Engineer: The target is an SRPBCC family protein from Acidimicrobiales, or possibly one domain of it: MAQLTERPADWPLTAPIIVSNTRRIAAPVDAVWARIADHETWPEWFTDLSSVTVTFGAEGVGGGRDVKVPGMTVRERFTAWDPPHRFAFTLFEGPRIMTSMAESVELAPDGDGCTITYTQGIEPAKGFGWLLTAMAKRLDGQQRAALDRLAALVESATPTPDT

The starting design is a 71-residue minibinder: SEDAEREAILIDAMRVAIAFYKTKEERKRAFKLLKSAGYLKGSDELSRVFAAWVDDPKEARKGLEELFAKR

Modelled complex:
Amino acid sequence: MAQLTERPADWPLTAPIIVSNTRRIAAPVDAVWARIADHETWPEWFTDLSSVTVTFGAEGVGGGRDVKVPGMTVRERFTAWDPPHRFAFTLFEGPRIMTSMAESVELAPDGDGCTITYTQGIEPAKGFGWLLTAMAKRLDGQQRAALDRLAALVESATPTPDT
Amino acid sequence: SEDAEREAILIDAMRVAIAFYKTKEERKRAFKLLKSAGYLKGSDELSRVFAAWVDDPKEARKGLEELFAKR
Repeated sequence: MAQLTERPADWPLTAPIIVSNTRRIAAPVDAVWARIADHETWPEWFTDLSSVTVTFGAEGVGGGRDVKVPGMTVRERFTAWDPPHRFAFTLFEGPRIMTSMAESVELAPDGDGCTITYTQGIEPAKGFGWLLTAMAKRLDGQQRAALDRLAALVESATPTPDT
Repeated sequence: SEDAEREAILIDAMRVAIAFYKTKEERKRAFKLLKSAGYLKGSDELSRVFAAWVDDPKEARKGLEELFAKR
């Protein structure tokens, strides 16, 4: 594990490796945001995560959390916090085979629902592009499954739309 | 040293493989690529533990966690 190069909120869109998925959720933006902002419950829908722990500030730029997956813990710093529309973060501690990893979650109203876009950006360390490109295929499947589970959670919890 | 740096990189490649490589075919590929790139040379304990993880990740979990705690 090493200190990584921190990246700004827009960097995932310009990273050497990009994994991004967009999905419509049949629930209001505020209902989806409530789940996104609830850091320590992320493993309920992003089941590849073992735990998420807020370490410094749950809200706002400069906040932080630890994310545990099988075999490691990465440390994240928040780079955007614009409720109910945008949460972005960058790894400041992670595996030496990358120089940077950063992520953004963007929510937009979409009729009576919401469109979510989840983007992960990765810059491999020199010589590790092959390993991280293969990992990106797995990440793409993980993101799609996570967004499906998030939609199921918020859609099942949403009251009748006429009230 | 160059050997210490290579071993630190190997450990972090193993961490990523454990986190994201779920099928045996994926795990075998990661092992073979690291071996062919020379990262396993001179690290017999890590190589044996990684090979055990490729075969049976649940059985190897405790040994991996103990090994990573030393590093």

How does it sit?

Analyst: Every structure and outcome here is computed, with no lab measurement behind it. Along binder helix 1, A8 and D12 meet target R96, R15 reaches target G71, and V16 and F20 lie against a hydrophobic stretch around target M135. The following loop and helix 2 cover target F128, W130 and L131, while binder E26 forms a salt bridge with target R138.

Engineer: The first variant combines D12V and T23E. Binder D12 makes that contact with target R96 through a salt bridge and hydrogen-bonds to the backbone of target M1 and R96. Binder T23 grazes target R138. Does the pair help or hurt?

Analyst: It hurts in the prediction, and no reliable pose emerges. Valine cannot supply aspartate's charge or side-chain hydrogen bonds, a plausible cause, though T23E may contribute.

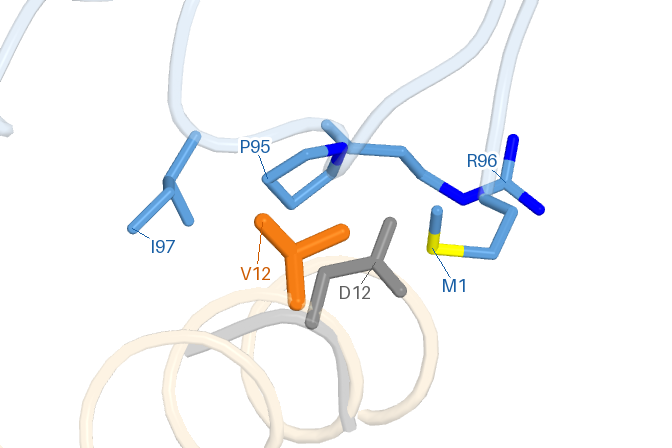
D12V overlaid on the earlier pose near target M1, P95 and R96, with the old side chain gray, the new one orange and target residues blue. Dashes in these pictures mark polar contacts in a single prediction; the text counts only contacts that most of the models share.

Engineer: Would D12I, I18K and L33E mature affinity? Besides D12's polar contacts, binder L33 rests on target W130, while I18 has no stable contact.

Analyst: No, predicted affinity erodes sharply, again without a trustworthy pose. Losing the aspartate is a shared suspect, but three substitutions cloud the cause.

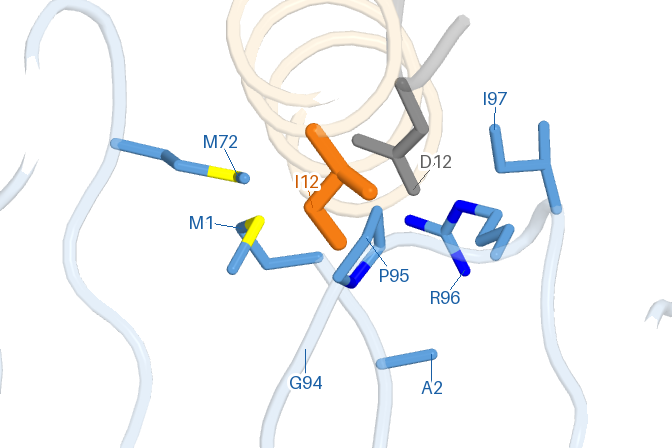
D12I overlaid on the earlier pose near target M1, P95 and R96.

Engineer: Binder F20 contacts target M135, R138, L139 and Q142, and binder L34 contacts target W130. Do F20E and L34I give the target a stronger partner?

Analyst: No, a much weaker one is predicted, and its placement is uncertain. A carboxylate probably suits the greasy M135 and L139 poorly, though L34I could also matter.

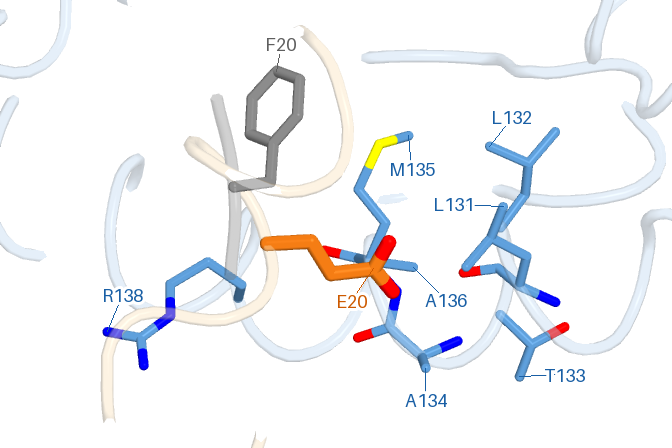
F20E overlaid on the earlier pose near target L131, M135 and R138.

Engineer: Do L33R and D44P help or hurt? Binder L33 touches target W130, and D44 in helix 3 has no steady partner on the target.

Analyst: They help greatly in the prediction, and this variant becomes the parent. R33 still lies on W130, binder A30 joins it, and binder V16 gains target L131, although binder R15 leaves target M1. Arginine may favor the tryptophan ring through a cation-pi interaction, or P44, still without target contact, may stiffen the binder. Neither earns the credit alone.

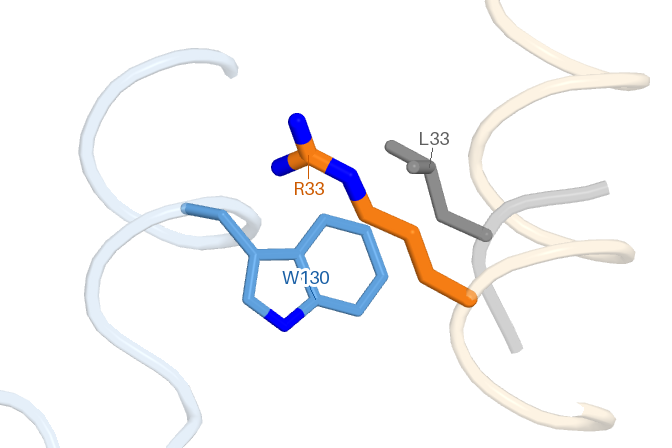
L33R beside target W130.

Engineer: Would F31E mature affinity? Binder F31, in helix 2, makes no lasting target contact.

Analyst: No, computed affinity drops steeply. E31 makes none either, so the contacts offer no explanation. The phenylalanine may support the binder's own fold.

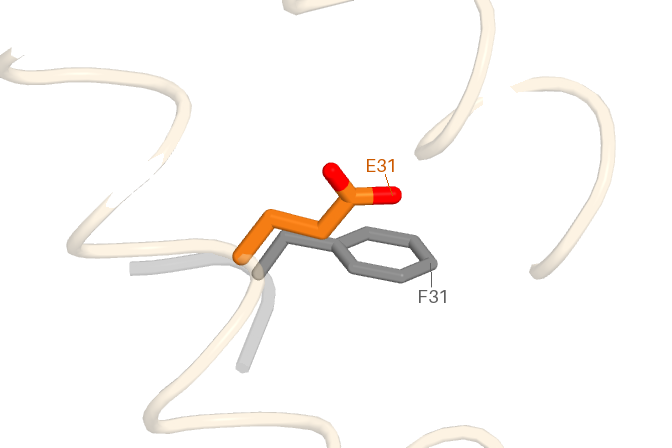
F31E, with no target residue close enough to draw.

Engineer: Does L34I alone, at the contact with target W130, make a stronger partner than the parent?

Analyst: No, a far weaker one is expected. I34 still touches W130, but binder A30 no longer does. Isoleucine branches next to the backbone, which may disturb how helix 2 settles against the ring.

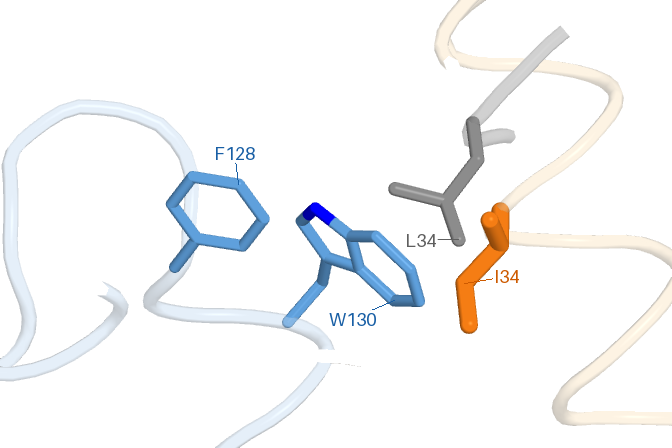
L34I near target F128 and W130.

Engineer: Binder R15 hydrogen-bonds to the backbone of target G71, while R61 in helix 4 has no steady contact. Do R15M and R61K help or hurt?

Analyst: They hurt badly in the model. M15 rests on G71 without that bond. Binder D12 loses its bond to target M1 and its packing on R96, and binder V16 loses target P95. Arginine may anchor this stretch, though R61K is not ruled out.

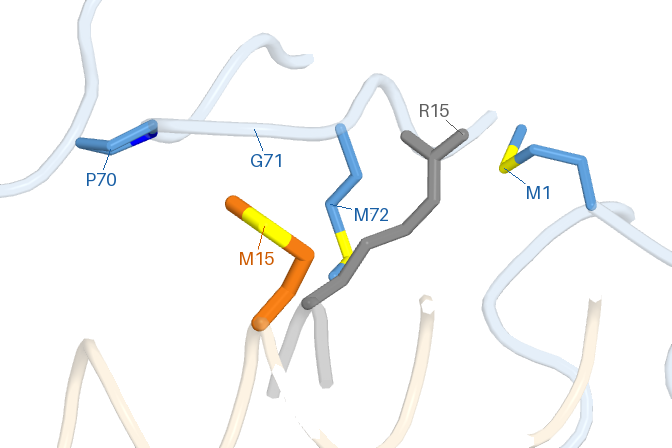
R15M near target M1, G71 and M72.

Engineer: Would R15Y by itself, at that same bond to G71, mature affinity?

Analyst: No, it erodes predicted affinity. Tyrosine also lies against G71 without bonding, and the D12 bond to M1 disappears again. Both replacements suggest that simple packing cannot stand in for arginine's polar tip.

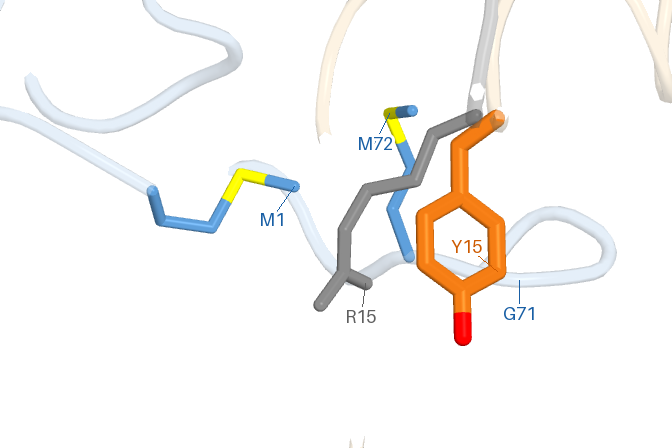
R15Y near target M1, G71 and M72.

Engineer: Binder A13 only brushes target I97, F128 and L131. Does A13Y make a stronger partner?

Analyst: No, the prediction is a weaker one. Y13 packs against target I97, L131 and M135, and neighbors gain contacts too. But binder V16 loses I97 and L131, and binder F20 stops packing on target R138. The large ring seems to displace existing packing.

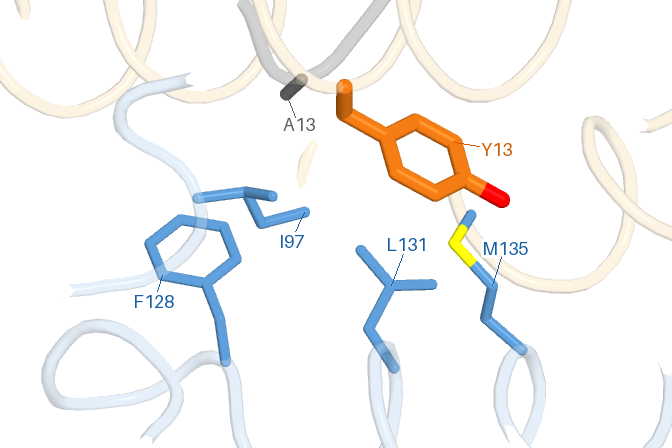
A13Y among target I97, F128, L131 and M135.

Engineer: Do K22L and L34E help or hurt? Binder K22 lies along target R138, and L34 against target W130.

Analyst: They are predicted to hurt severely, leaving no dependable pose. Given the sensitivity of position 34, a charge there is suspect, but K22L's share is unknown.

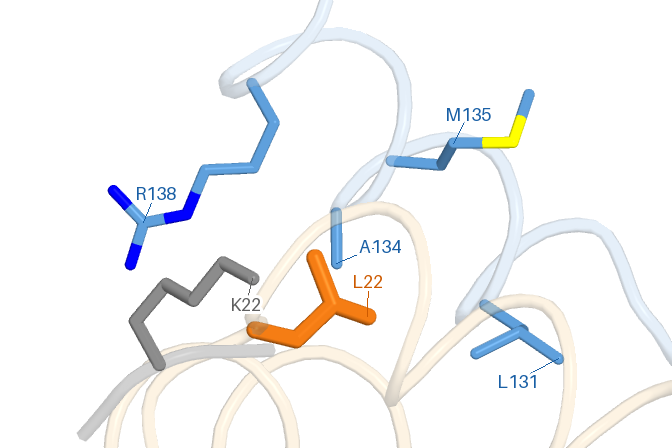
K22L near target A134, M135 and R138.

Engineer: Would F20L, R33G and Y39L mature affinity? The old residues cover target M135, R138 and L139, then W130, then F128, respectively.

Analyst: No, modelled affinity falls a long way. L20 misses L139, G33 scarcely reaches W130, and L39 keeps F128. Binder V16 and A30 lose packing, and binder Y21 loses its hydrogen bond to target L131. Shrinking three side chains probably leaves too little surface covered.

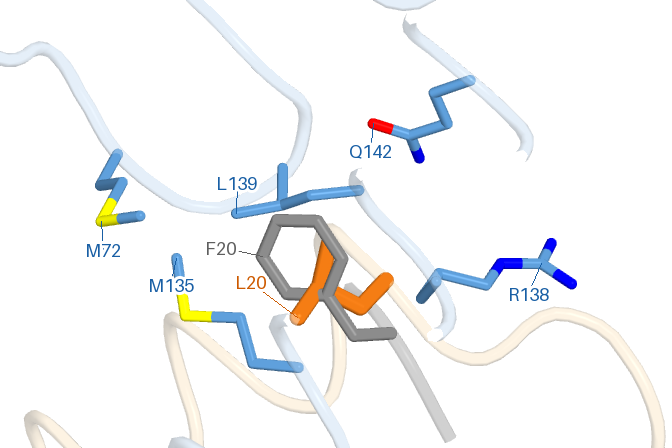
F20L near target M135, R138 and L139.

Engineer: Do A8Y, A13V and F20V make a stronger partner? Binder A8 touches target R96, A13 skims the patch around L131, and F20 spans M135 to L139.

Analyst: No, a much weaker one, as computed. Y8 keeps R96, V13 packs on target F128 and L131, and V20 gains A134 but misses L139. Binder E5 gains a salt bridge to R96, while E26 loses its own to R138 and Y21 loses its hydrogen bond. Every variant lacking F20 fares poorly, though always with other substitutions present.

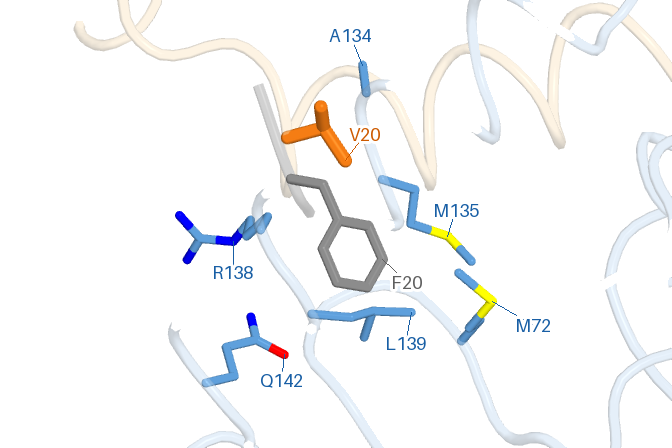
F20V near target A134, M135, R138 and L139.

Engineer: Do A8K, A17Y and Y39F help or hurt? Binder A8 meets target R96, A17 grazes L131, and Y39 rests on F128.

Analyst: They hurt considerably in the prediction. K8 and binder R15 now both put positive charge near R96. F39 keeps F128 and Y17 packs on L131, but binder V16 loses L131 and A30 loses W130. Repulsion and crowding are both plausible.

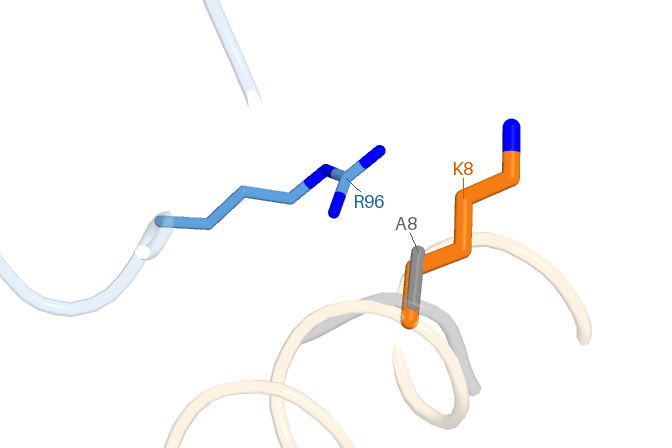
A8K beside target R96.

Engineer: Binder Y21, in the loop, packs against target W130, L131 and A134 and hydrogen-bonds to L131's backbone. Would Y21Q mature affinity?

Analyst: Yes, predicted affinity improves, making this the parent. Glutamine only brushes those residues, so the contacts do not explain the gain. Perhaps the ring is an awkward fit.

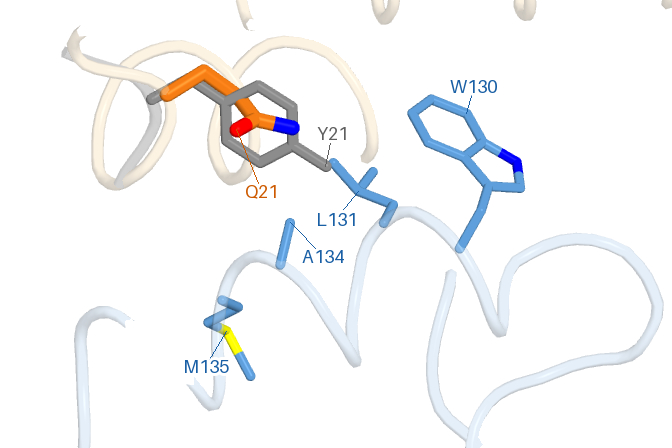
Y21Q near target W130, L131 and A134.

Engineer: Do D3E and E59T make a stronger partner? Neither binder position has a steady target contact.

Analyst: No, a roughly equivalent one is predicted, so the parent stays. Both new residues also stay clear of the target, consistent with conservative or peripheral changes mattering little.

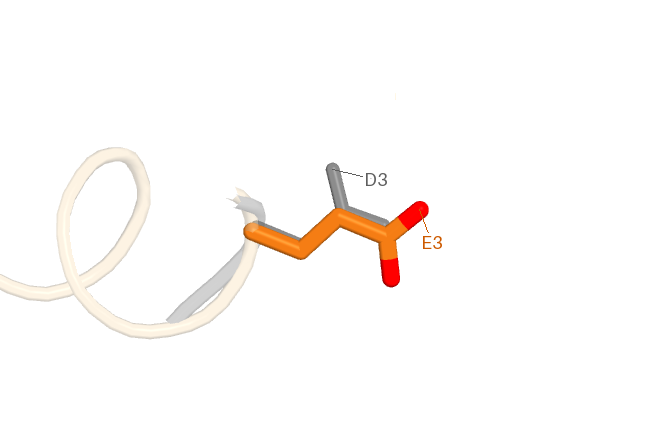
D3E, with no target residue close enough to draw.

Engineer: Do Q21L, R33K and F68I help or hurt? Binder Q21 skims target W130, L131 and A134, R33 lies on W130, and F68 grazes target G71.

Analyst: They help in the prediction and are kept. L21 packs on L131, K33 retains W130, and I68 has no steady contact. Binder R15 gains target M72, while F20 loses its backbone hydrogen bond to target R138. Leucine against leucine is a sensible match, but its contribution is not isolated.

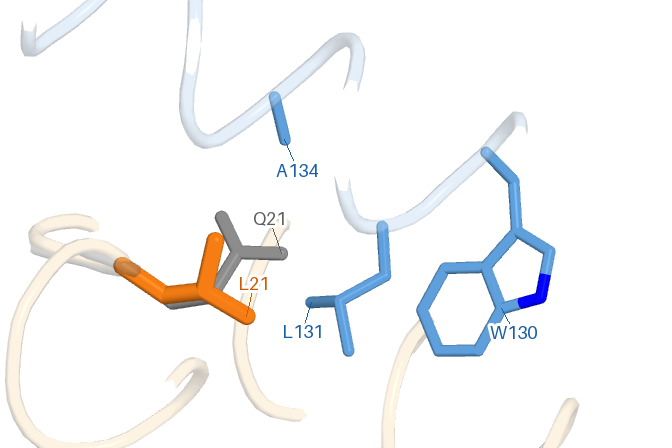
Q21L near target W130, L131 and A134.

Engineer: Which design comes out best?

Analyst: This last one, carrying Y21L, L33K, D44P and F68I relative to the start. It is predicted to bind far better, with a confidently modelled interface: SEDAEREAILIDAMRVAIAFLKTKEERKRAFKKLKSAGYLKGSPELSRVFAAWVDDPKEARKGLEELIAKR

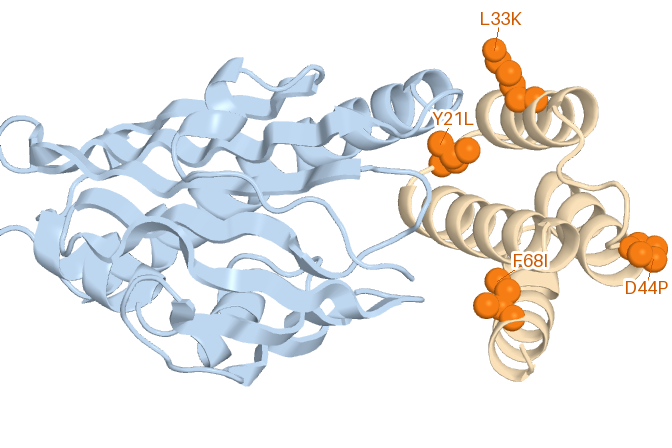
The final complex, with the target pale blue, the binder pale orange and side chains that differ from the start as orange spheres.

Engineer: What does this target want from a binder?

Analyst: The predictions favor acidic partners for its arginines, binder D12 for R96 and E26 for R138, along with arginine at binder position 15 near target G71 and M72. They favor hydrophobic cover from binder V16 and F20 around target M135, with Y39 on target F128. Around target W130, they favor leucine at 34 and a long, positive side chain at 33. At 21, glutamine or leucine appears preferable to tyrosine.

They argue against bulk at binder position 13, isoleucine at 34, and glutamate at 31, even though 31 makes no steady target contact. Less certainly, since these come only in combinations, they disfavor a hydrophobic residue at 12, a smaller or acidic one at 20, and positive charge at 8.